Q: The target is an aspartyl protease from Oscillatoriophycideae, and the starting design is a minibinder of 70 residues.

Target sequence: MIQGEFNNRGELFFEVGLISADGEIVPVMAMLDTGFTGWLAIDNQDADSLGWRNYNYTRDMQTARGEAQFNLYEGKVVIEEEEFTVEVLGGNELVNIILGVLWLRTKRLVVDFPMGVLTLG

Starting binder sequence: NFEGETEKESAKRWLTNGLNFAFNRFLKALKESEAFKKAMSGKSKEEVEEVLEILKKFHKEFIEEVKAAN

This is the structural model for those sequences.
């Protein structure tokens, strides 16, 4: 179980590790977004800098700003010392690193704004 | 509007993500550079890793300072 943080708009952030192709762990604050029906979304330049395999495919996805094209990568995420190999969507000019709803198939999300509790475990 | 974080704290999150990625790119470029390879010539693999760990430690401490700044 990891502790998260809210921002001033009530968005949900957790620190996770991204594992580069060289085996380096890059800690990042990622936003959990249940409206994203995947595992992970990040900026293309960041995915490339991690050395993650680009499948050379694109996928169209609906976003708050309309439909956008995403590149497909294979990436590695660390949560609670456990590694996960997941499909990653790479977008252009993404401000946030996004954890999607698929994480919640096996991890419990607790959001309690009045008590200030945010956990993923 | 929520009480968990200020705009300044949100900007720090964006900044620390960027610094962590930039440091990762710096480490990769450093390890591949001819200058670093020459400077590390004759050192064991373990000795080279000790030098890199010094840099990682300073980076981690810098990130903590950024998170703690007012």

How does the binder sit on the target?

A: Every structure and outcome here is computed rather than measured, with each effect judged by comparing predicted interfaces. The binder mainly uses its first helix. Along it, R13 lies against target F13 and M29, while N17 and N20 hydrogen-bond to the backbone of target M29 and P27, respectively. Binder F21 sits among target L18, V28, D46, L50 and I97, and binder N24 and R25 meet target V26 and S49, respectively. Binder K31 and K56, the latter in the third helix, form salt bridges with target E24. In the binder's opening loop, F2 rests on target R9, G10 and F113, and E5 on target N7.

Q: What does the mutation E5I do in that loop?

A: Predicted binding is improved, and this mutant becomes the incumbent, the design on which further mutations are made. The binder's glutamate lies near another negative charge, the target's own E5. Isoleucine rests against target E5 and N7, and its backbone hydrogen-bonds to that of target F6. Removing the repulsion probably lets the loop settle against the target.

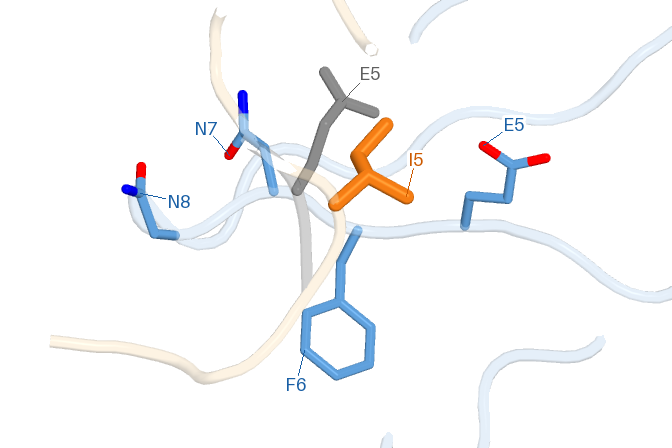
E5I beside target E5, F6, N7 and N8, with the old side chain gray, the new one orange and target residues blue. Throughout, dashed lines are the polar contacts of just the one model drawn; a bond that most other predictions lack is treated as absent in the text.

Q: And N20I, in the first helix?

A: It comes out far behind in the prediction, so the incumbent stays. Asparagine touches target P27 and hydrogen-bonds to its backbone, which an isoleucine side chain cannot do. That loss may be the cause, but the mutant has no reliably modelled placement to inspect.

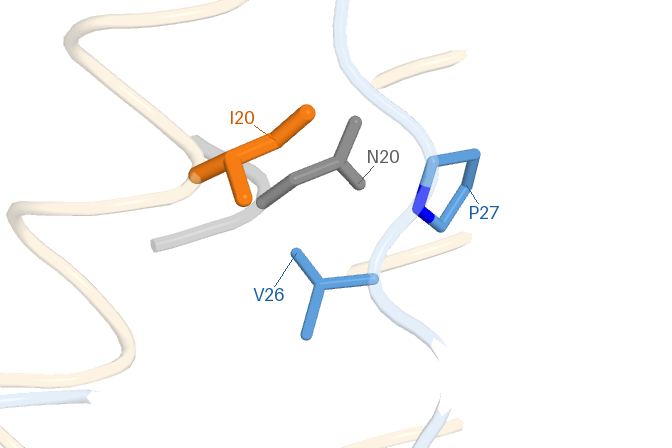
N20I near target V26 and P27.

Q: How does W14R, in the same helix, fare?

A: This mutant is expected to be a stronger binder, and W14R is carried forward with E5I. Tryptophan contacts target F13 and N96, whereas arginine lies against target V95. Binder I5 also gains a backbone hydrogen bond with target N8. A flexible side chain may fit beside this target loop more easily than a bulky ring, though no salt bridge appears to explain the gain.

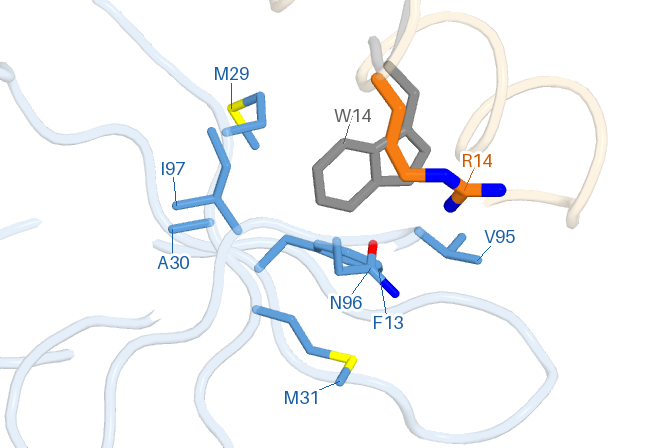
W14R with target residues including F13, V95 and N96.

Q: What about N20Q?

A: Predicted binding is essentially unchanged, and the incumbent keeps N20. Glutamine carries the same amide on a longer arm and preserves both the contact with target P27 and the bond to its backbone. Elsewhere, binder R13 gains contact with target F13, while binder F2 loses its backbone bond to target N8 and its contacts with target R9 and G10.

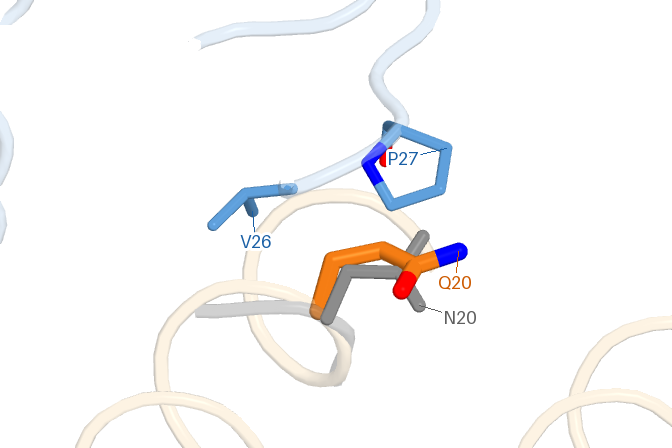
N20Q alongside target V26 and P27.

Q: And N20D?

A: By the model, this mutant is far less likely to bind, and it is set aside. It cannot be placed on the target with confidence. Aspartate has nearly the shape of asparagine but lacks its hydrogen-bond donor. Because the backbone of target P27 offers only a carbonyl oxygen, the mutation plausibly replaces a bond with repulsion.

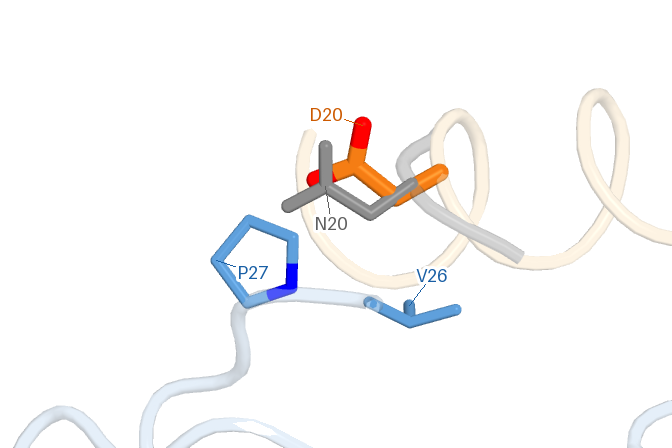
N20D next to target V26 and P27.

Q: What happens with N20W?

A: It is predicted to diminish binding, so it is not kept. Tryptophan still touches target P27, but the backbone hydrogen bond is gone, and binder F21 loses contact with target V26. The ring's surface apparently cannot make up for the amide.

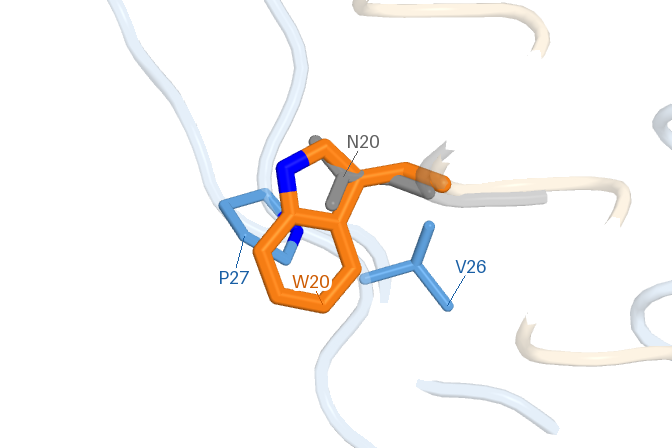
N20W with target V26 and P27.

Q: Back in the opening loop, what does G4N do?

A: It comes out about level in the prediction, leaving the incumbent in place. Glycine only grazes target F6, N7 and N8, and asparagine finds no consistent partner. Binder T6 and R13 gain contacts with target R9 and F13, respectively, while binder F2 loses its hold on target F6, N8 and R9. These shifts may offset one another.

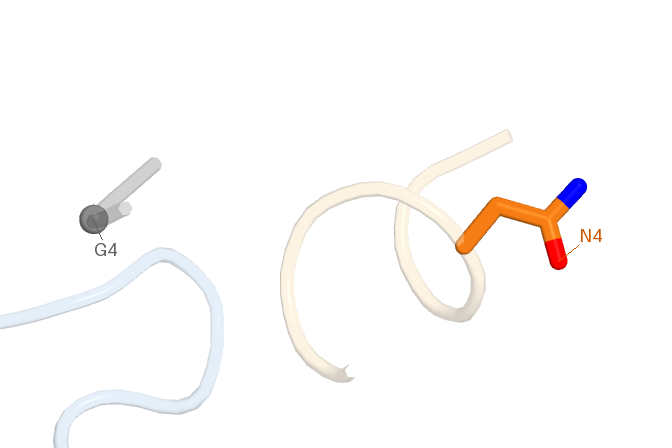
G4N, with the old binder laid onto the new pose and no target residue close enough to draw.

Q: What about F21Y, in the first helix?

A: Predicted binding is reduced, and phenylalanine stays. Both rings contact target L18, V26, V28, D46, L50 and I97, so the contacts alone do not explain the difference. The pocket is mostly hydrophobic, and tyrosine may pay for bringing in a hydroxyl without a hydrogen-bond partner.

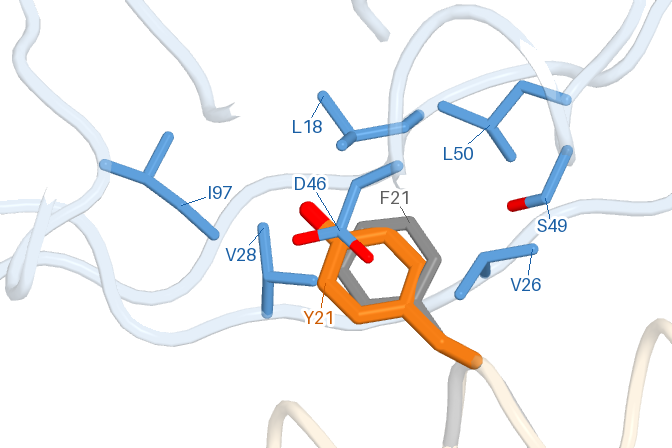
F21Y among target L18, V26, V28, D46, S49, L50 and I97.

Q: How does N20Y compare with the incumbent?

A: It is expected to be a much weaker binder and is dropped. Like tryptophan, tyrosine touches target P27 without bonding to its backbone, and binder F21 parts from target V26. Binder N24 gains a hydrogen bond to the backbone of target S49, which seemingly does not compensate.

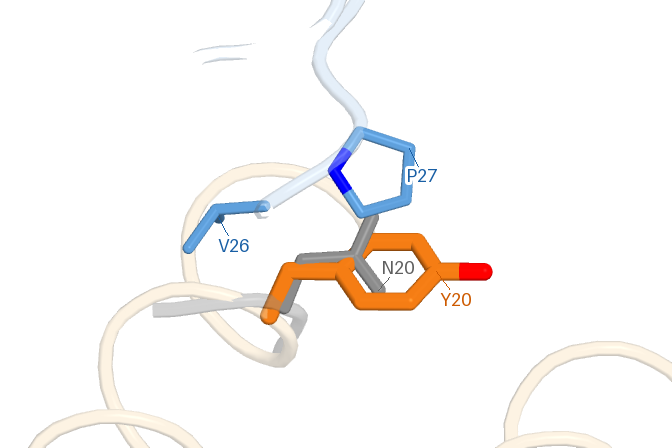
N20Y beside target V26 and P27.

Q: And R13I, earlier in that helix?

A: It comes out ahead in the prediction, making E5I+W14R+R13I the incumbent. Before the mutation, arginine contacts target M29 and forms a salt bridge with target E5. Isoleucine instead nestles against target F13 and M29. A compact hydrophobic side chain probably suits these nonpolar neighbors well enough to outweigh losing both the salt bridge and the backbone bond between binder I5 and target N8.

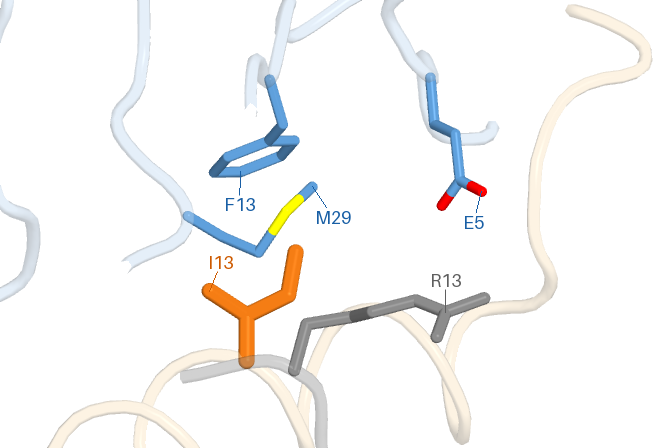
R13I with target E5, F13 and M29.

Q: What does N17F do, one helical turn along?

A: Predicted binding is sharply reduced, so N17 remains. Asparagine lies against target V28 and hydrogen-bonds to the backbone of target M29. Phenylalanine cannot make that bond and may also crowd the site, although the model offers no dependable arrangement of the complex to check.

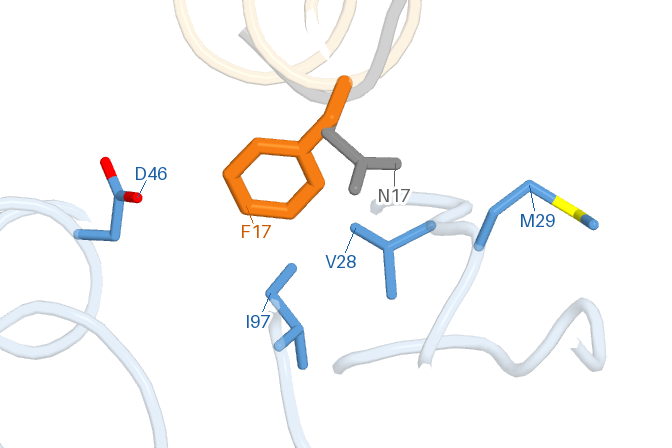
N17F laid onto the earlier design's pose, with target V28, M29, D46 and I97.

Q: What about R25Y, farther along the helix?

A: This mutant falls far behind in the prediction and is not carried forward. In the incumbent, arginine touches target S49 and hydrogen-bonds to the backbone of target Q45, both in a helix. Tyrosine makes no lasting contact, perhaps because its rigid ring cannot follow the same path. Binder F2 also loses its backbone bond to target N8 and its contact with target G10, and binder S10 loses its hydrogen bond to target N7.

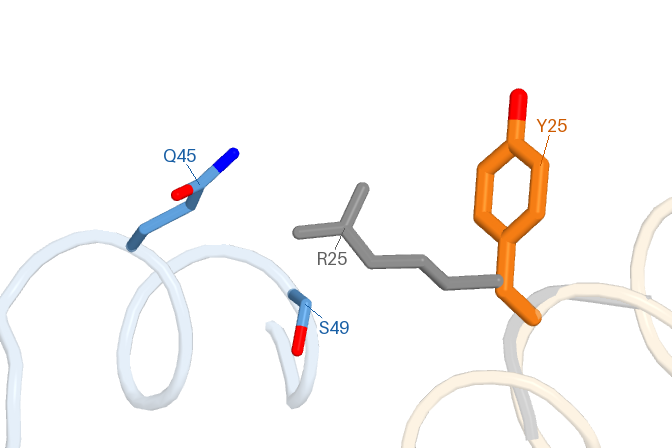
R25Y near target Q45 and S49.

Q: And E3D, in the opening loop?

A: By the model, it is about as likely to bind as the incumbent, which stands. Either side chain only brushes target F6, so shortening it while keeping its charge seems to matter little.

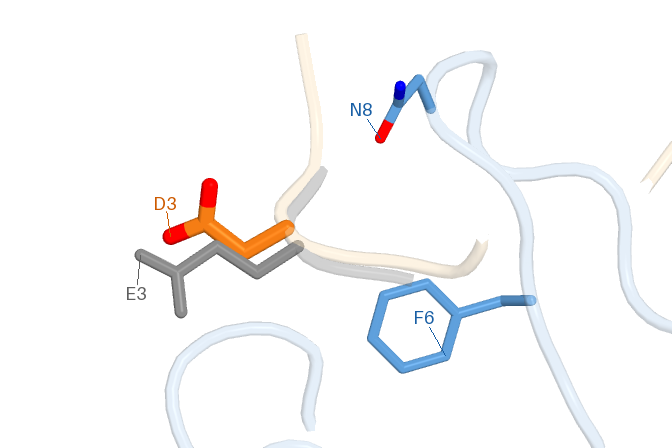
E3D with target F6 and N8.

Q: How does N17A fare?

A: It is predicted to diminish binding greatly and is set aside. Alanine hardly reaches target V28 and loses the bond to the backbone of target M29, though binder N24 gains one to the backbone of target S49. Since alanine is small, crowding alone is unlikely to explain this position's sensitivity.

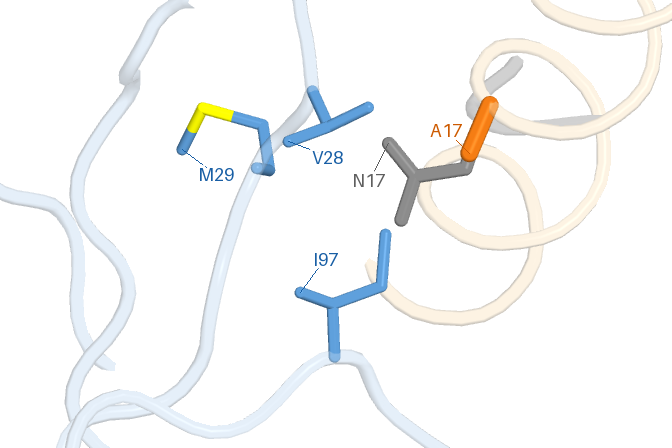
N17A beside target V28, M29 and I97.

Q: And N17M?

A: The model makes it much less likely to bind, so the incumbent holds. No trustworthy pose emerges. Methionine is flexible, but it cannot replace asparagine's hydrogen bond to target M29. With small, flexible and aromatic replacements all far behind, that missing bond is the likeliest shared cause.

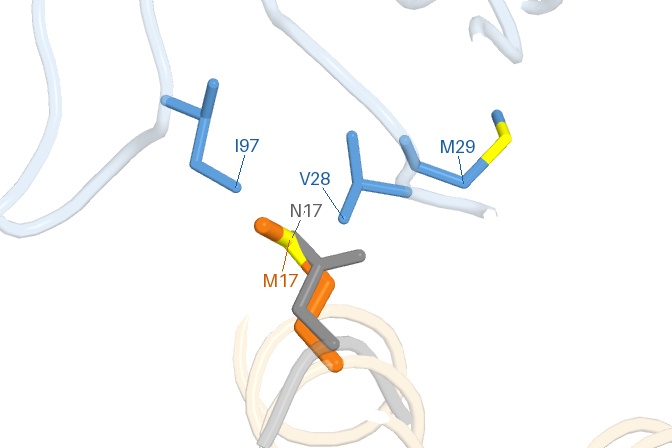
N17M laid onto the earlier design's pose, with target V28, M29 and I97.

Q: What does F21L do?

A: Predicted binding is about the same, and the incumbent retains F21. Here phenylalanine contacts target L18, V26, V28, I42, D46, L50 and I97, while leucine reaches only V26, D46 and L50 of these. The contacts do not explain why that costs so little. Taken with F21Y, it suggests that nonpolar character matters more than filling the whole pocket.

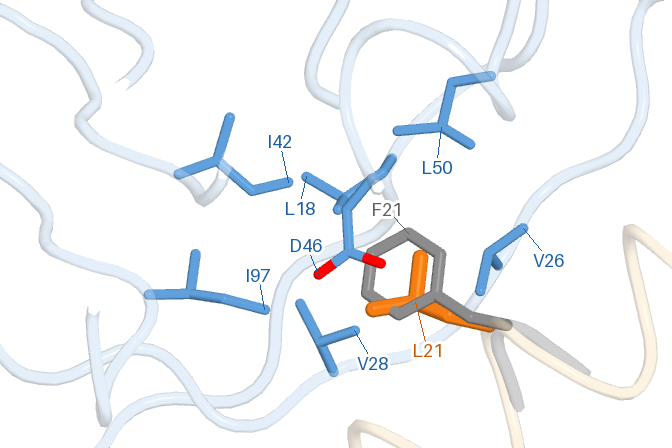
F21L among target L18, V26, V28, I42, D46, L50 and I97.

Q: Which design ranks best overall?

A: E5I+R13I+W14R comes out far ahead of the starting design in the prediction, and its interface is modelled with confidence.

Its sequence is: NFEGITEKESAKIRLTNGLNFAFNRFLKALKESEAFKKAMSGKSKEEVEEVLEILKKFHKEFIEEVKAAN

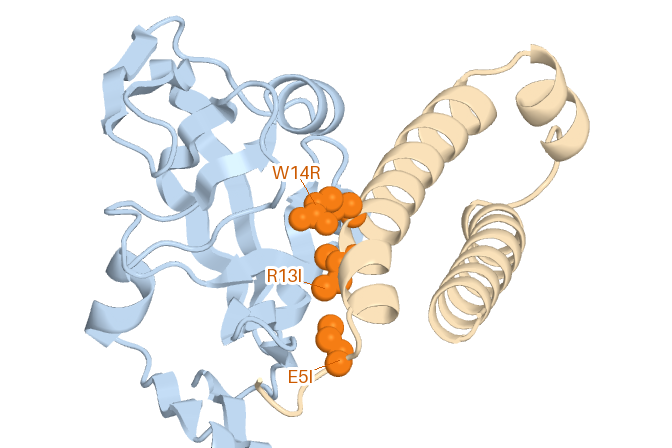
The whole final complex, with the target pale blue, the binder pale orange and the side chains of E5I+R13I+W14R as orange spheres.

Q: What does this target want from a binder?

A: The predictions favor a helix that combines hydrogen bonds to the target's backbone with hydrophobic packing. For the bonds, they favor asparagine at binder position 17 for target M29, asparagine or glutamine at 20 for target P27, and arginine over tyrosine at 25 for target Q45. For packing, they favor phenylalanine or leucine at binder position 21, in the pocket around target V26 and L50, and isoleucine at 13, against target F13 and M29. They also prefer isoleucine at binder position 5 and arginine over tryptophan at 14.

Binder F2, S10 and N24 add contacts, as do salt bridges from binder E7 to target R9 and from binder K31 and K56 to target E24, but no mutant tests their importance. Binder positions 3 and 4 tolerate the mutations tried. The predictions disfavor a negative charge beside target E5, a tyrosine hydroxyl in the hydrophobic pocket and, most consistently, giving up the amide at binder position 17 or 20.